# A nanobody against a phage gp6-like head-tail connector protein

The starting design is a 120-residue nanobody modelled against a largely helical surface of a phage gp6-like head-tail connector protein from the Terrabacteria group.

Target sequence, possibly a single domain: MSENMLEIVKKALLIPVTENYADEELLIHIASCRQLLITTGVPREVAESNSDPLVKALIIIFVKTNFGFKSDGTVRELPKSFDVLLRQLCLVPLASEVHGAPHE

Starting nanobody: QVQLVESGGGMVQPGGSLRLSCAASGFTFSIIFSSWVRRAPGKGPEWVSDILIGSGSTWYADSVKGRFTISRDNAKNTLYLQMNSLKPEDTALYYCARRTLRYGGARIHWGQGTQVTVSS

Modelled complex:
């Protein structure tokens, strides 16, 4: 039983799944986040996952940061937690990584 | 094929400073995640520091916090480690590493290492 990313994001924003007024904007932000992941070096098949827990969390944070209008003209910035999760998506467990270092 | 070349090691007295460099070549996209790892004589590898190249966010092992600074120059595709207040226990062969992603490639590309020796 899987949900598409739009439904996941709507639930995270407390928008009823039957309410479609934000769908176009939300889809743009979802696509923008996936492209950001790809640009940073995440393989496309991972960045396009609807089931990976880290990708879901990254997209939710990205959308919550960027969704809606700010009339005060401020620039929204991604929180540090986004980088923490992105690092974890990129990491092999540290112990495994360290044991794999070249011997001299 | 990606090649990583470390430099800047040497002998230094306790309390001294060194700056290590890691030049990357042979790849066609931006390096997104890089690390320093060290191997002391007779010991296994120890993680030192990470950097996300895009945002500049950094992480450090407790043993080096406040003394070492990881940085990068994206135009030169070069990673740095500024090491201050060096101690004898920092003596090690220092490697830079480029991580592939957890899901799409668990491979780590390593350099050959640069030796840092801290002794009086």
């Amino acid at each position: 039983m899987s949900e598409n990313m739009l439904e996941i994001v709507k639930k995270a924003l407390l928008i009823p799944v039957t309410e479609n007024y934000a769908d176009e904007e939300l889809l743009i932000h979802i696509a923008s986040c996936r492209q950001l992941l790809i640009t940073t070096g995440v393989p496309r098949e991972v960045a396009e996952s609807n089931s990976d827990p880290l990708v879901k969390a990254l997209i939710i944070i990205f959308v919550k940061t960027n969704f809606g209008f700010k009339s005060d003209g401020t620039v929204r910035e991604l929180p540090k937690s986004f980088d923490v999760l992105l690092r974890q998506l990129c990491l092999v467990p540290l112990a495994s990584e360290v044991h794999g270092a070249p011997h001299e | 094929q990606v090649q990583l070349v470390e430099s800047g090691g040497g002998m230094v007295q306790p309390g001294g400073s060194l700056r290590l460099s890691c030049a990357a070549s042979g790849f066609t996209f931006s390096i997104i995640f890089s690390s320093w790892v060290r191997r002391a004589p007779g010991k296994g590898p120890e993680w030192v520091s990470d950097i996300l190249i895009g945002s500049g966010s950094t992480w450090y092992a407790d043993s080096v916090k406040g003394r070492f600074t990881i940085s990068r120059d994206n135009a030169k595709n070069t990673l740095y480690l500024q090491m201050n207040s060096l101690k004898p226990e920092d003596t090690a062969l220092y490697y830079c590493a480029r991580r592939t992603l957890r899901y799409g490639g668990a491979r780590i590309h390593w350099g050959q290492g640069t030796q840092v020796t801290v002794s009086s």

Numbering runs sequentially along each chain and follows no antibody scheme. Nothing here is measured in a laboratory: the structures are computed, and each effect is a model's judgment of the interface.

In the binder's CDR2, D50 forms a salt bridge with target R87, S55 and S57 hydrogen-bond to target D83, and W59 lies against both target residues. CDR1 places F33 on target R87 and L91. CDR3 reaches target G41, V42, V46, L89, L91 and E97, while the framework meets the target's C-terminal tail. Each trial modifies the incumbent, the best design so far, and is compared with it.

## The binding loops around target T40, R87 and C90

Trial 1, F33→I + G54→S + Y103→K, comes out ahead in the prediction. In CDR1, the smaller I33 keeps target R87 but gives up L91. In CDR2, S54 grazes target T40 and L86, where glycine has no lasting contact. In CDR3, K103 trades tyrosine's packing on target V46 and L89 for a salt bridge with E45.

The pose also shifts, bringing binder I32 onto target C90, binder L52 onto target L86, and binder W59 onto target K80. This trial cannot divide the credit among the substitutions, and all three pass into the new incumbent.

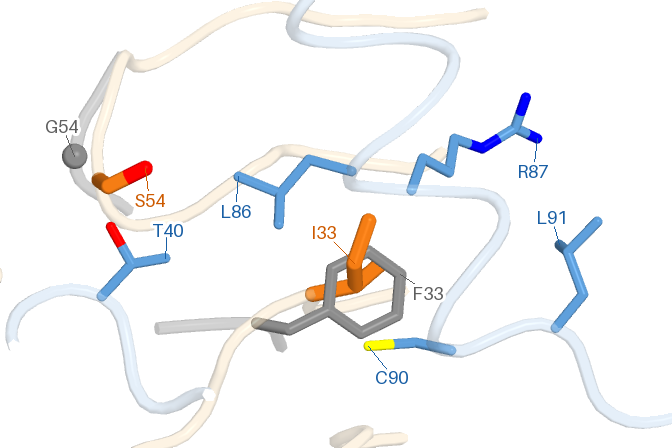
F33→I and G54→S near target T40, L86, R87 and L91, with old side chains gray, new ones orange and target residues blue. Only one of the repeated predictions is pictured each time, with dashes for its possible hydrogen bonds; the description keeps to bonds found in a majority of the models.

Trial 2, I32→N + L52→I + W59→D, is predicted to be severely damaging. In the incumbent, I32 covers target T40, G41 and C90, L52 meets target D83 and L86, and W59 spans target K80, D83, V84 and R87. The variant cannot be placed reliably. Replacing a broad aromatic ring with an acid near target D83 is a plausible cause, though the added polarity at 32 and altered branching at 52 may contribute.

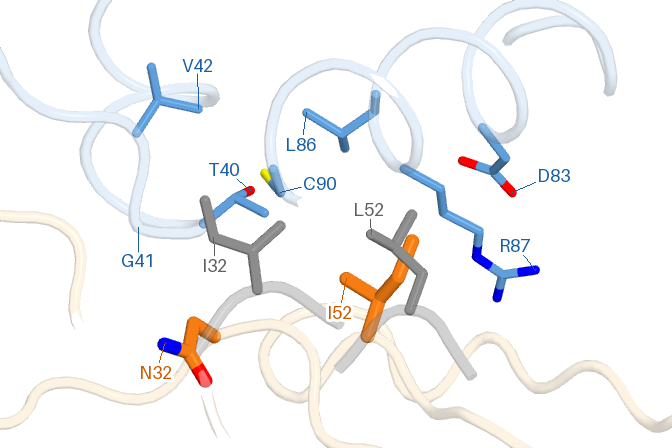
I32→N and L52→I beside target T40, G41, D83, L86 and C90.

In trial 3, R99→Q reduces predicted binding. The CDR3 arginine only brushes target C90 and L91, whereas glutamine hydrogen-bonds to the C90 backbone and rests on L91. Binder I32 also gains target V42. These added contacts do not explain the loss, and R99 stays.

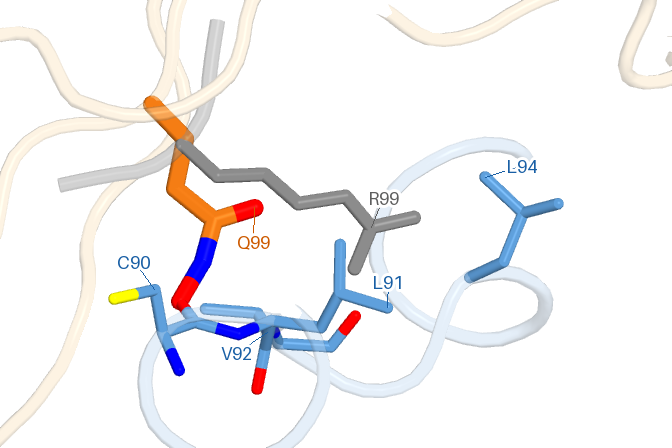
R99→Q beside target C90, L91, V92 and L94.

Trial 4, I33→D, comes out far behind in the prediction. Isoleucine lies against target R87, and although aspartate could in principle pair with that arginine, the model finds no convincing arrangement. The site probably needs nonpolar contact, and burying a carboxylate would carry the cost of stripping away its water.

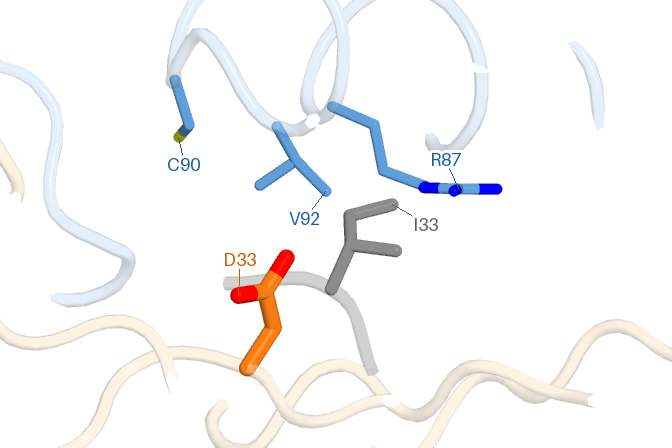
I33→D with target R87, C90 and V92.

With S54→N in trial 5, predicted binding is essentially unchanged. Asparagine replaces serine's light contact with target T40 and L86 by a hydrogen bond to T40. Such a bond may merely replace one made to water. The incumbent keeps serine.

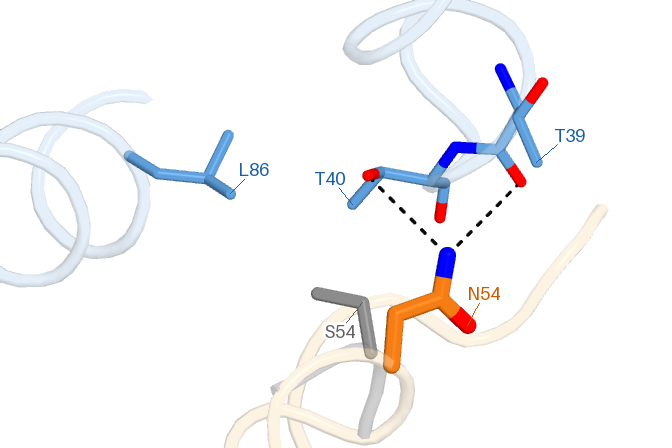
S54→N near target T39, T40 and L86.

## CDR2 and CDR3 along the helix from target K80 to C90

Trial 6, L52→N + R99→L + K103→R, is far less likely to bind, by the model. The original residues supply packing on target D83 and L86, a faint touch on target C90 and L91, and the salt bridge to target E45, respectively. No dependable complex emerges. Arginine preserves the charge at 103, so the loss of hydrophobic surface at 52 or of charge at 99 seems the likelier cause.

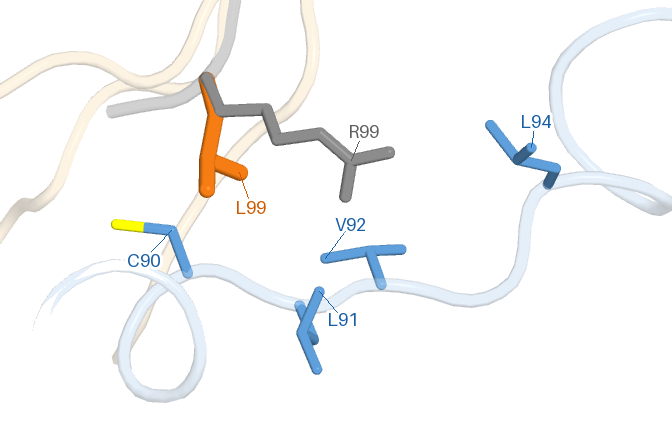
R99→L, laid onto the incumbent's pose, near target C90, L91, V92 and L94.

Trial 7 makes S57→F, and predicted binding is sharply reduced. The CDR2 serine sits against target D83 and hydrogen-bonds to it. Phenylalanine cannot make that bond, and its ring may crowd the helix. The binder's position becomes uncertain.

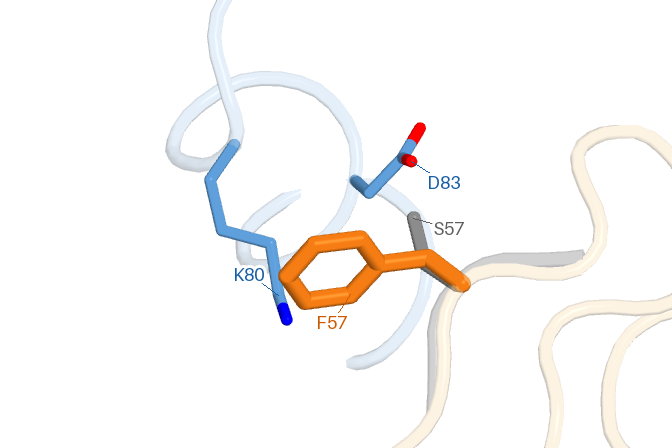
S57→F, overlaid on the incumbent's pose, beside target K80 and D83.

Trial 8, I33→L + L101→R + R102→E, comes out behind in the prediction. Binder L33 keeps target R87 and adds C90 and L91. In CDR3, R101 retains target L89 and bonds to its backbone, but loses leucine's contacts with target V42 and P43. Binder position 102 skims target P43 with either charge. Binder W59 also loses target K80 and V84, so lost nonpolar packing may outweigh the gains.

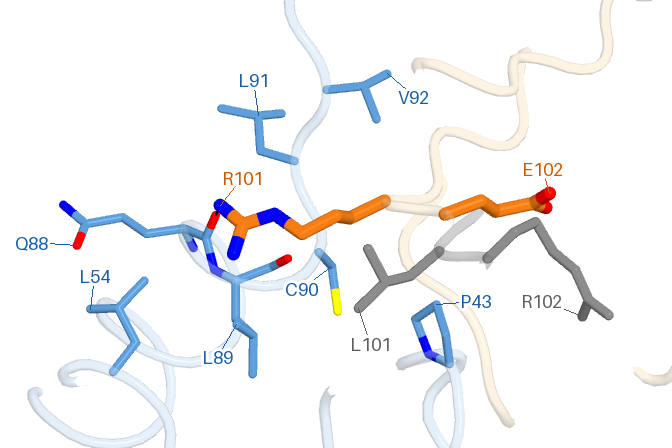
L101→R and R102→E near target P43, L89, C90 and L91.

In trial 9, S57→R is predicted to be highly damaging. Serine's hydrogen bond to target D83 might seem replaceable by a salt bridge, yet the variant has no trustworthy placement. Together with the phenylalanine result, this suggests that bulk is poorly accommodated even when the charge is complementary.

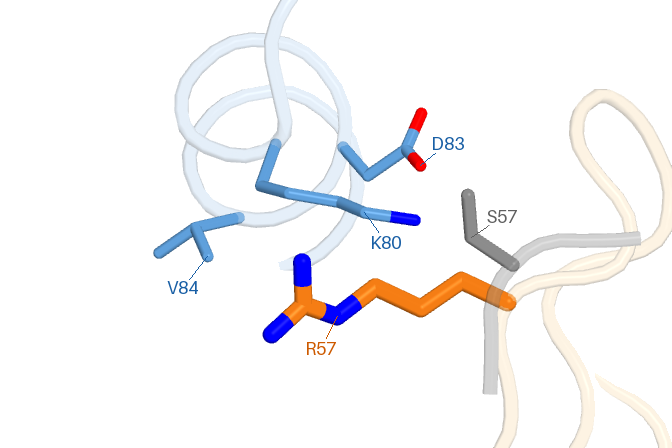
S57→R with target K80, D83 and V84.

Trial 10, S57→D, is predicted to be tolerated, with no clear gain or loss. Aspartate stays against target D83 but exchanges the hydrogen bond for a close approach of like charges. It also forms a salt bridge with target K80, while binder P45 gains target L94. These effects may cancel, and compactness appears to matter more here than charge. S57 is retained.

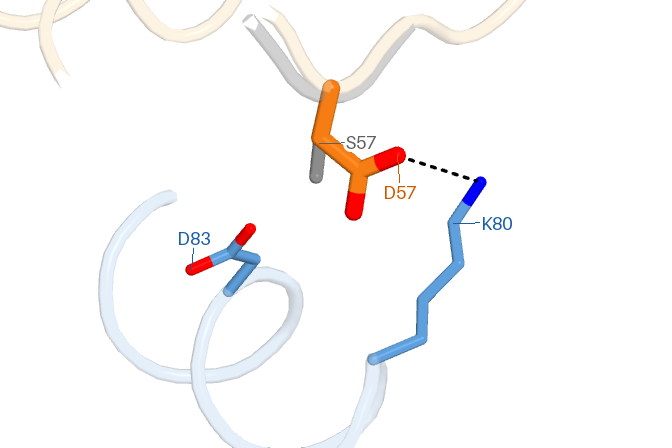
S57→D beside target K80 and D83.

Trial 11, the reversion S54→G, makes the design less likely to bind, by the model. The light contact with target T40 and L86 disappears. This isolates one substitution from trial 1 and shows that serine contributes in the incumbent. Since asparagine serves about equally well, a small side chain may help by touching the target or by restraining a loop that glycine leaves flexible.

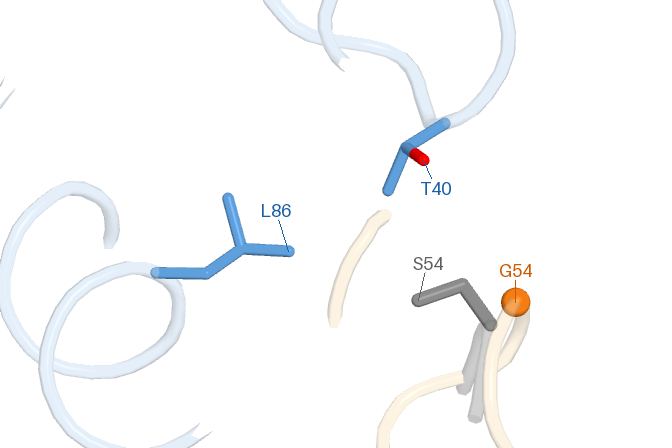
S54→G near target T40 and L86.

For trial 12, L52→N + L101→R + R102→E, predicted binding is greatly reduced. The variant lacks both the leucine on target D83 and L86 and the leucine on target V42, P43 and L89, and the model cannot settle on a pose. The same CDR3 pair does less harm in trial 8, which casts suspicion on L52→N, although the two variants also differ at binder position 33.

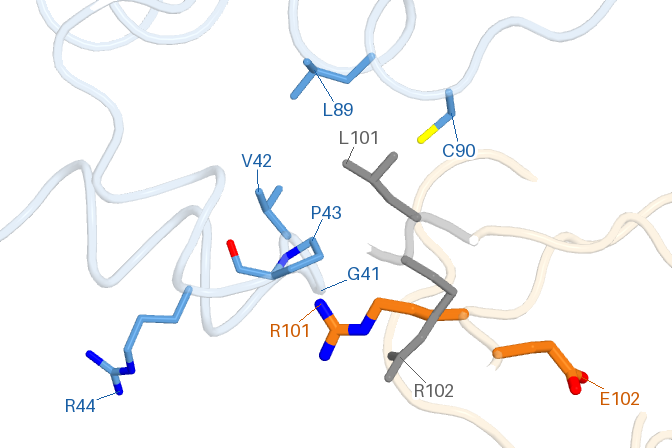
L101→R and R102→E, superimposed on the incumbent's pose, near target V42, P43 and L89.

## Around target C90 and the T39–P43 segment

Trial 13, D50→Y + R102→Y + A106→I, falls far behind in the prediction. In the incumbent, D50 pairs with target R87, R102 grazes target P43, and CDR3 residue A106 rests on target C90. No reliable complex is available for comparison. Losing the salt bridge or crowding the alanine's site could each account for the result.

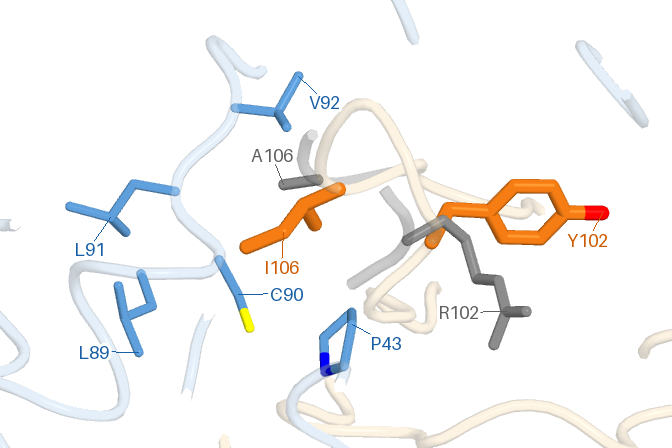
A106→I and R102→Y, laid onto the incumbent's pose, with target P43, L89 and C90.

Trial 14, A106→W alone, is predicted to be severely damaging. Alanine meets target C90 with just a methyl side chain, and with tryptophan the model loses any clear placement. The likely reason is that this close approach leaves no room for an indole ring.

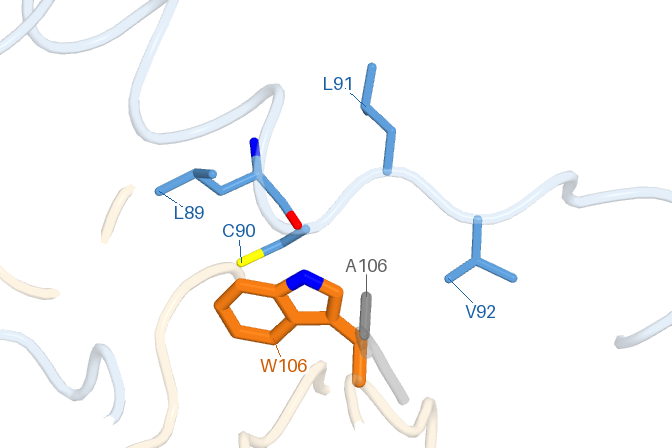
A106→W, overlaid on the incumbent's pose, beside target L89, C90, L91 and V92.

In trial 15, S30→K improves predicted binding. The CDR1 serine only skirts target T39, T40 and G41, whereas lysine hydrogen-bonds to the T39 backbone and lies against G41. A target helix ends here, and backbone carbonyls exposed at such an end plausibly suit a long, positively charged donor. K30 is carried into the new incumbent.

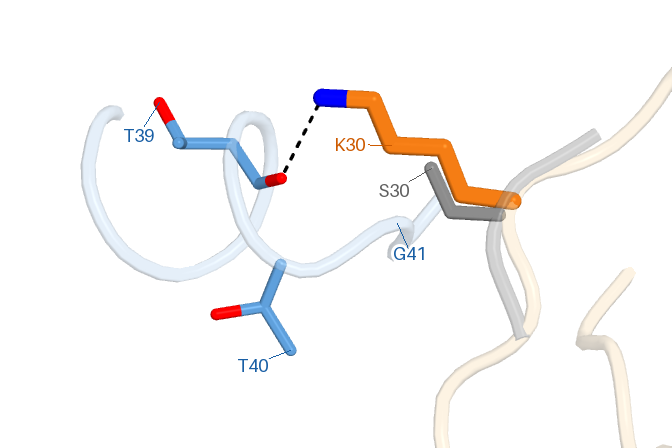
S30→K beside target T39, T40 and G41.

Trial 16, T58→G + L101→I + A106→W, is much less likely to bind, by the model. The incumbent's T58 bonds through its backbone to target K80, L101 covers target V42, P43 and L89, and A106 meets target C90. The variant's contacts cannot be read with confidence. A106→W may suffice for the loss, given trial 14, so the other two substitutions cannot be judged.

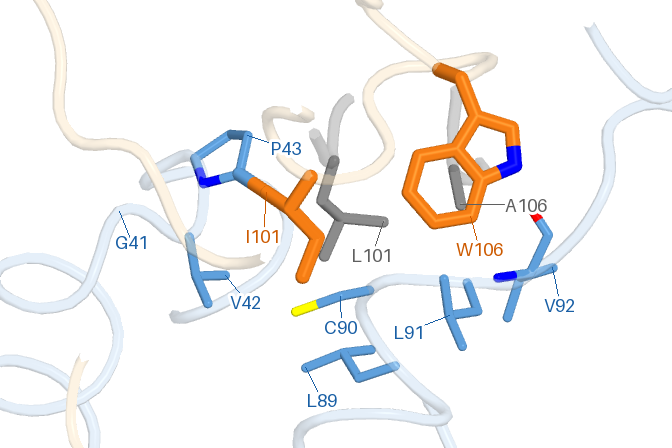
L101→I and A106→W near target V42, P43, L89 and C90.

## The interface as a whole

The best design comes from trial 15 and carries S30→K + F33→I + G54→S + Y103→K. It comes out far ahead of the start in the prediction, with a moderately confident interface.

Final nanobody: QVQLVESGGGMVQPGGSLRLSCAASGFTFKIIISSWVRRAPGKGPEWVSDILISSGSTWYADSVKGRFTISRDNAKNTLYLQMNSLKPEDTALYYCARRTLRKGGARIHWGQGTQVTVSS

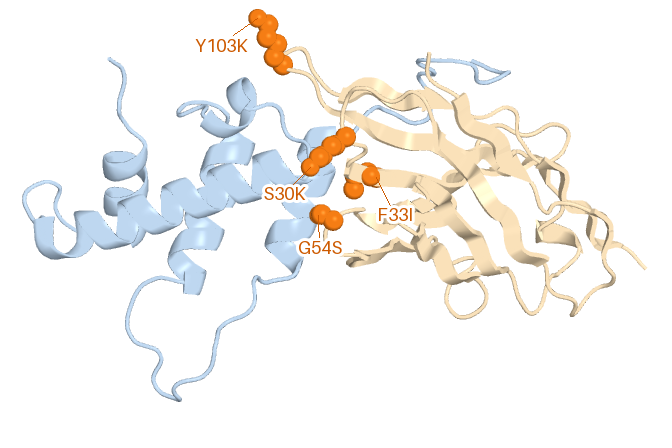
The final complex, with the target pale blue, the binder pale orange and side chains that differ from the start as orange spheres.

The predictions favor a binder whose CDR2 follows the target helix from K80 to R87. The best design offers an acid at 50 for target R87, small hydrogen-bond donors at 55 and 57 for target D83, and hydrophobic packing from L52 and W59. Nonpolar I32, I33, L101 and A106 extend the contact toward target C90 and the T40–P43 segment, and the framework meets the target's tail. Support for binder positions 32, 50, 52, 59 and 101 comes only from contacts and combined substitutions, and position 55 is untested.

Single substitutions in the binder favor lysine over serine at 30, serine or asparagine at 54, serine or aspartate at 57, and arginine over glutamine at 99. The case for K103 is less certain, since it is never tested alone and its salt bridge is not among the final contacts.

The predictions argue against an acid at binder position 33, glycine at 54, and bulky side chains at 57 or 106. They also caution against choosing a residue just for an extra hydrogen bond or an opposite charge, without considering how it fits.